Reshaping a minibinder against CheD

The target was a probable bacterial CheD, a chemoreceptor glutamine deamidase. Its site combined an exposed strand around F10 and V12, the neighbouring loops, and a helical face running from L72 to A80.

Target sequence: MPIFIGVGEFGVSNRIGEVLKTMALGSCIAVIALAPQKGVAGLLHIQLPESSINPGLAADKPGMFADTGIPLLLQLLQQAGCSQKELTIKLAGAAQILDPNNTFSIGKRNYLATKKFLWANRLFPKPEDVGGNFSRTVVLTVGQEKVLLSCPSRGEWVF

Starting binder, 93 residues: MIKLILKVIRFVIKVFFKRGKNLDIPFTLDGIRFEFKGKKDGDNYIFRFRLRKDDGKEKEIVIVRTEEEIKELLKDGSEIFKELEKEIKEVLR

The binder laid its first strand along the target's strand and its first helix against that helical face. Nothing was assayed: all structures and effects on binding were computed. Each mutant carried replacements in the binder and was compared with the parent sequence, the best design up to that point.

L23E changed a strand leucine that touched target P62. Provided L23E was present, the binder's predicted hold loosened greatly. No reliable bound arrangement emerged, perhaps because a charge suited the nonpolar proline ring poorly.

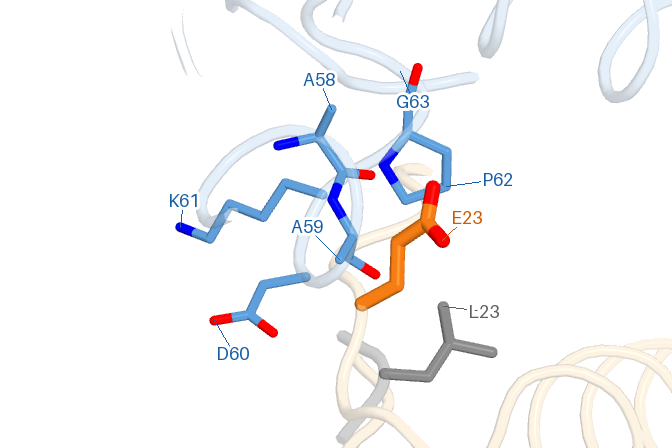
L23E laid onto the parent's pose near target D60, K61 and P62, with the old side chain gray, the new one orange and target residues blue. In every panel, a dashed line is a polar contact in that particular model; a bond that most other predictions lack is treated as absent in the text.

L23I, F27W and L29I altered strand residues that met target P62, F10 and, faintly, V12, respectively. With these replacements, the binder was predicted to hold the target far less firmly. The model could not place it reliably. Altered side-chain shapes may have spoiled the strand's fit, but no single replacement could be blamed.

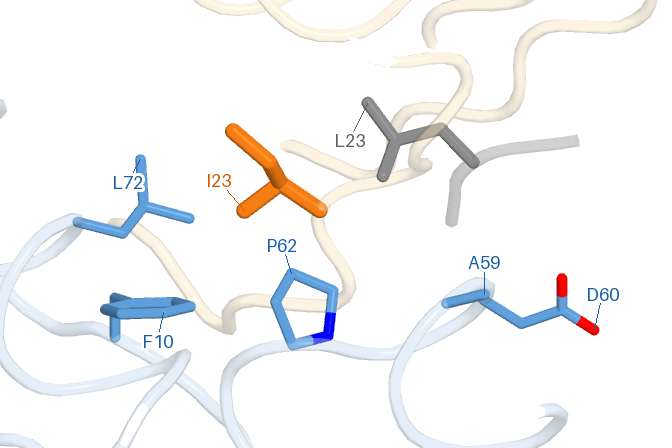
L23I laid onto the parent's pose near target F10, P62 and L72.

T28I and D30N came together. Binder T28 touched target I3 and made backbone hydrogen bonds with F10 and V12, while binder D30 bonded to target V12, N14 and R15 but lay near the like charge of E18. The pair likely made a far tighter binder and entered the parent sequence. I28 kept the backbone bonds and rested against target I5 and E9; N30 added a hydrogen bond to the target's N14 side chain. Better nonpolar contact and relief of repulsion were both plausible causes, but could not be separated.

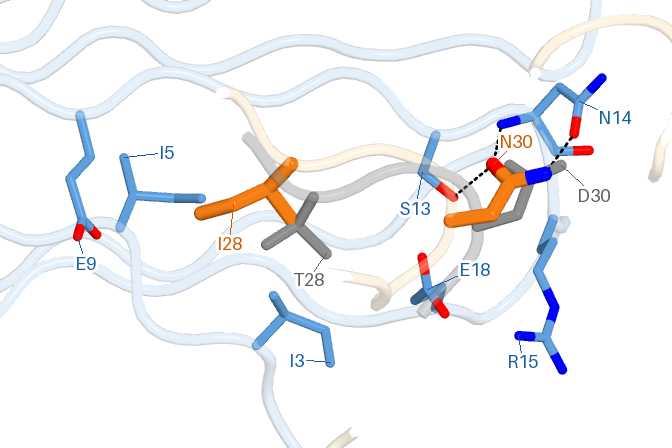
T28I and D30N with target I3, I5, E9, N14, R15 and E18.

F27I replaced a ring lying against target F10 and L76. It was predicted to be neutral for binding and was not kept. Isoleucine reached the same partners, suggesting that this position did not need an aromatic side chain.

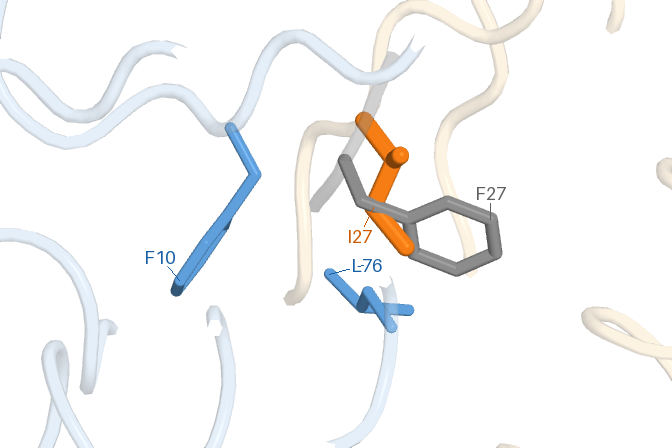
F27I beside target F10 and L76.

G31I added a side chain to a loop position that only grazed target I3 and E18. Predicted binding deteriorated sharply, and the modelled complex became uncertain. A nonpolar residue branching close to the backbone may have strained the loop or sat badly beside the target's glutamate.

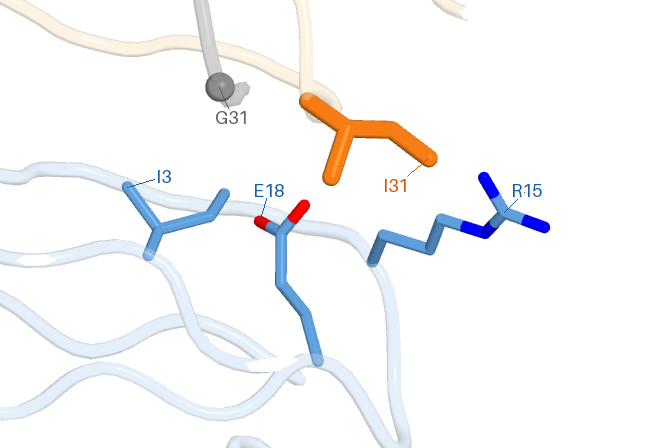
G31I near target I3, R15 and E18.

D24N changed an aspartate that made a backbone hydrogen bond with target A59 and lay against the similarly charged D60. Provided D24N was present, the predicted hold tightened, and it joined the parent sequence. Asparagine kept the A59 bond and gained one to the target's D60 backbone. The amide probably helped by removing repulsion and offering a hydrogen-bond donor of nearly the same shape.

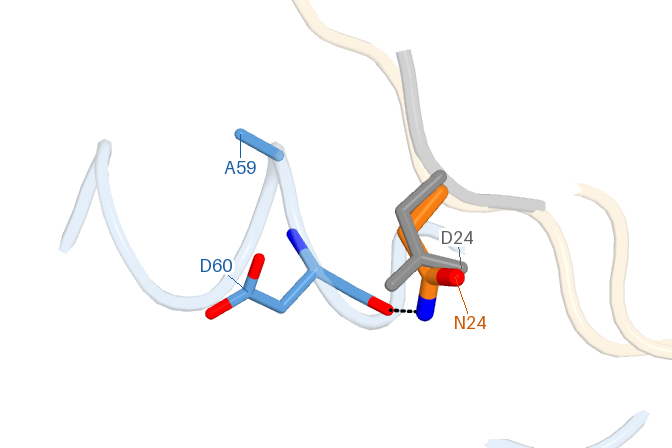
D24N beside target A59 and D60.

L4F and R33I were combined next. Binder L4 touched target N14, Q79 and A80; binder R33 formed a salt bridge with target E9 and bonded to the backbone of target F4. With both replacements, the modelled binder held the target much less firmly. The new phenylalanine met target V12, Q79 and A80, while I33 made no lasting contact. Losing the arginine's polar interactions was a plausible cost, though this mutant could not apportion it.

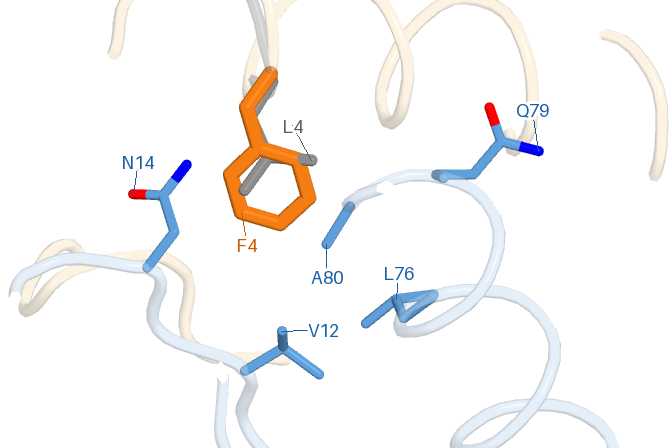
L4F among target V12, N14, Q79 and A80.

G31Q returned to the glycine that skimmed target I3, R15 and E18. It likely made the binder neither tighter nor looser, so glycine stayed. Glutamine hydrogen-bonded to target E18 and the M1 backbone and touched I3, but binder I28 lost its hold on target I5 and E9, perhaps cancelling the gain. Evidently the position could accept a side chain, and isoleucine's trouble more likely lay in its branching or lack of polarity.

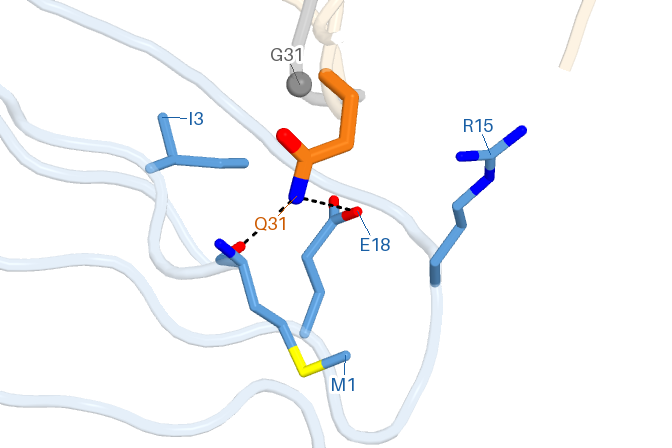
G31Q near target M1, I3, R15 and E18.

V15Y enlarged a helix residue that had no persistent contact with the target. It was predicted to benefit binding and was carried forward. Tyrosine reached target L72, while binder I25 shifted from L72 to P62. The longer side chain probably covered nonpolar surface that valine could not reach.

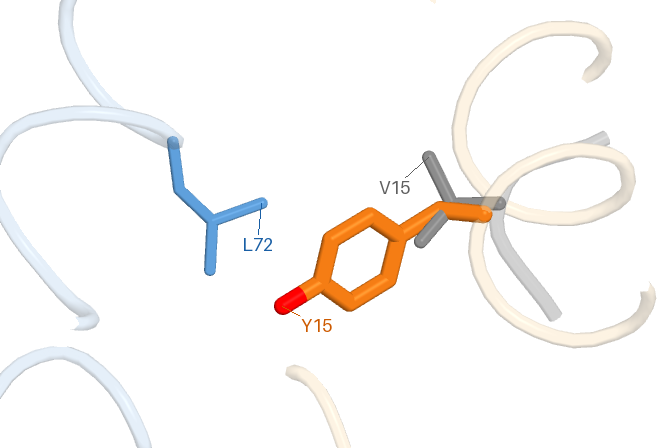
V15Y beside target L72.

L4F was then tried alone, replacing a leucine now touching target Q79 and A80. Predicted binding deteriorated. The ring additionally reached target V12 and N14, but binder V8 and F27 both lost contact with target L76, suggesting that its rigid bulk disturbed the neighbouring fit. The milder loss than with R33I hinted that removing the arginine had also hurt, although the parent sequences differed.

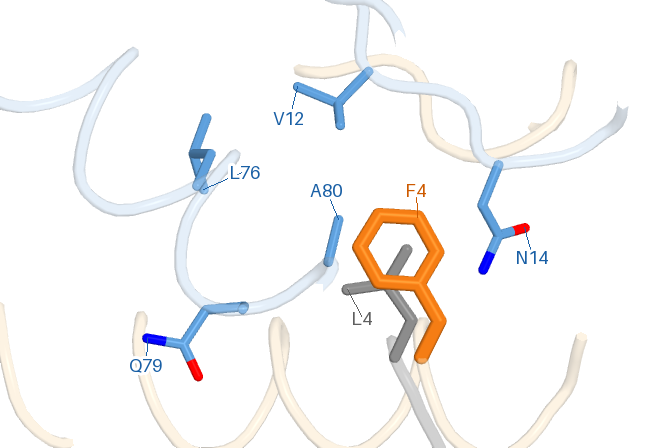
L4F with target V12, N14, L76, Q79 and A80.

L6V shortened a helix residue that stayed clear of the target. With L6V present, the predicted hold was about unchanged, and leucine was retained. Valine made no regular contact either, consistent with a position outside the interface.

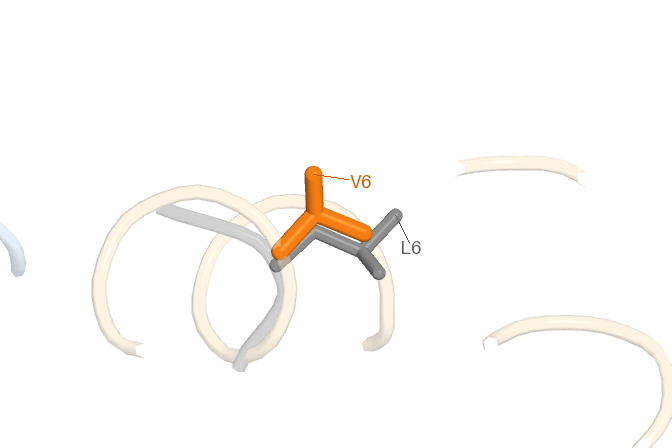
L6V, with no target residue close enough to be drawn.

L4M again replaced the leucine against target Q79 and A80. With methionine, the binder was predicted to hold the target about as firmly, so the parent sequence stood. M4 touched target N14 and A80. Its flexible chain presumably fitted where a ring had been awkward.

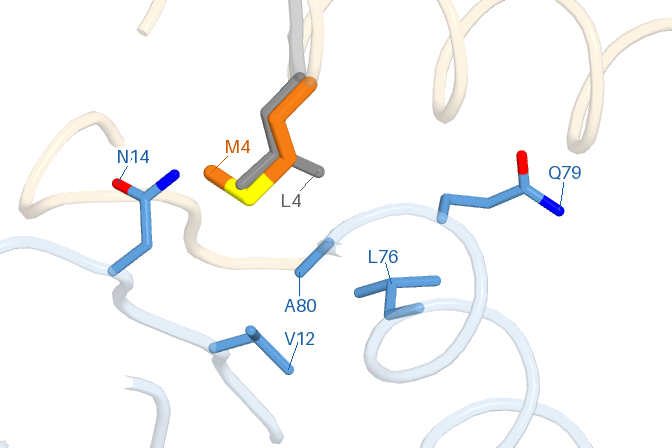
L4M near target N14, Q79 and A80.

F27Y and I28Y altered adjacent strand residues, the former touching target F10 and L76, the latter I5 and E9. Together they likely made a far looser binder. Y27 lost L76, Y28 met target I3 and I5, and binder N24 lost its bonds to target A59 and D60. The strand stayed paired at position 28, but the added bulk or hydroxyl groups may have displaced its end. Neither tyrosine was tested alone.

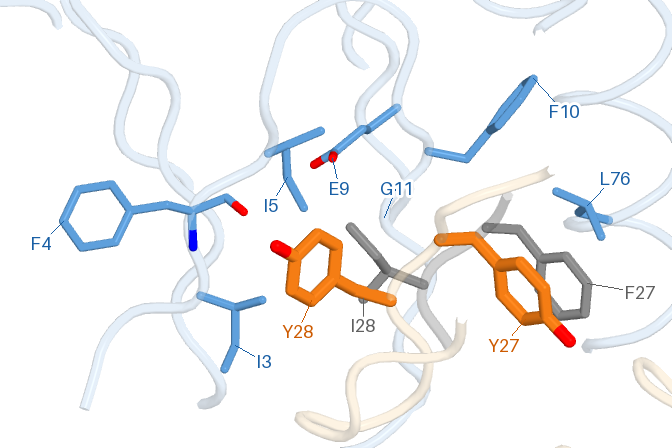
F27Y and I28Y with target I3, I5, E9, F10 and L76.

K7Y and I25M replaced a helix lysine against target Q79 and a strand isoleucine against target F10 and P62. The combination was predicted to be detrimental to binding. Y7 only brushed Q79, whereas M25 kept its partners and added target L72. Weaker contact with Q79 or loss of a strand-favouring branched residue could have been responsible.

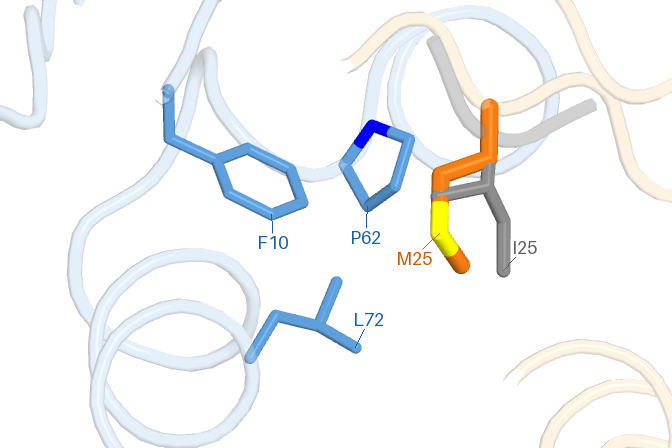
I25M beside target F10, P62 and L72.

F11M and L29F moved an aromatic ring from helix to strand. Binder F11 touched target L72, Q75, L76 and Q79, and binder L29 touched V12. Predicted binding remained about the same, and neither replacement was kept. M11 lost target L72, F29 gained L76 and A80, and binder L4 lost Q79 and A80, so gains and losses may have balanced.

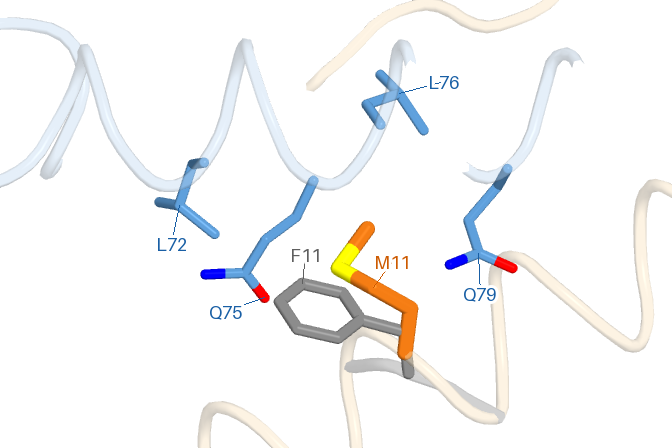
F11M against target L72, Q75, L76 and Q79.

K7R, L29V and D54P changed residues that touched target Q79, touched V12 and grazed I3, respectively. Provided all three were present, the predicted hold tightened, and they entered the parent sequence. R7 and V29 kept the same partners, and P54 had no sustained contact. The contacts did not explain the gain; valine's preference for strands or proline's stiffening of a loop might have contributed.

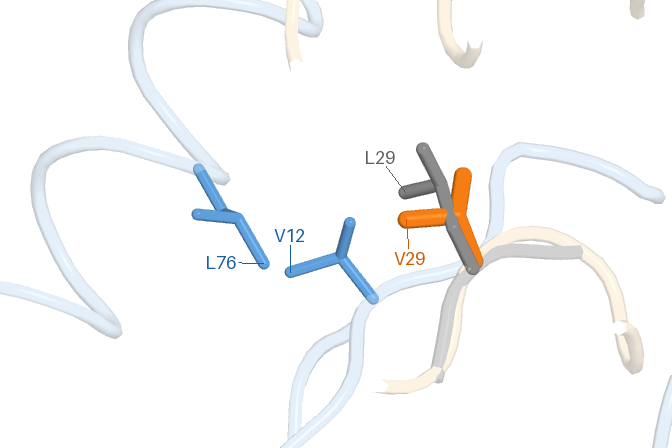
L29V near target V12 and L76.

That mutant was the best overall, carrying K7R, V15Y, D24N, T28I, L29V, D30N and D54P. It was predicted to bind far better than the starting design, with a confidently modelled interface.

Final binder: MIKLILRVIRFVIKYFFKRGKNLNIPFIVNGIRFEFKGKKDGDNYIFRFRLRKPDGKEKEIVIVRTEEEIKELLKDGSEIFKELEKEIKEVLR

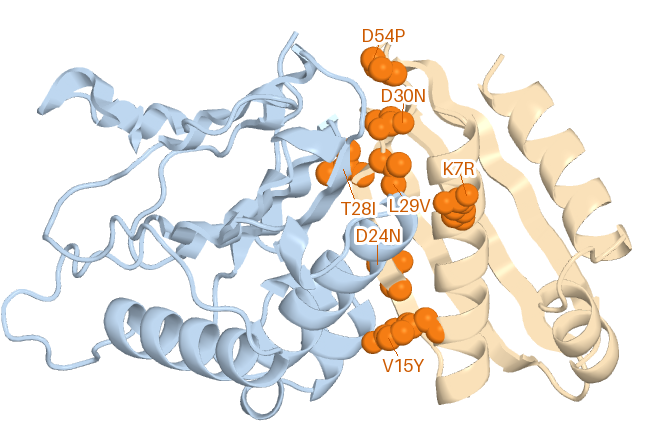
The final complex, with the target pale blue, the binder pale orange and side chains differing from the start shown as orange spheres.

For this target, the predictions favoured a binder strand paired with target F10 and V12 through positions 28 and 30. That strand carried nonpolar side chains: isoleucine at 25, phenylalanine or isoleucine at 27, isoleucine at 28 and valine at 29. Neutral asparagines flanked them at 24 and 30, near the target's acidic D60 and E18, with the evidence clearest at 24. Binder R33 supplied a positive partner for target E9. On the binder's helix, the predictions favoured leucine or methionine at 4, V8 and F11 against target L76 and Q79, and tyrosine at 15 to reach L72.

They disfavoured glutamate at binder position 23, phenylalanine at 4 and isoleucine at 31, where glycine or glutamine served. Tryptophan at 27, paired tyrosines at 27 and 28, and loss of R33 also warranted caution, although each was seen only in a mutant with several replacements.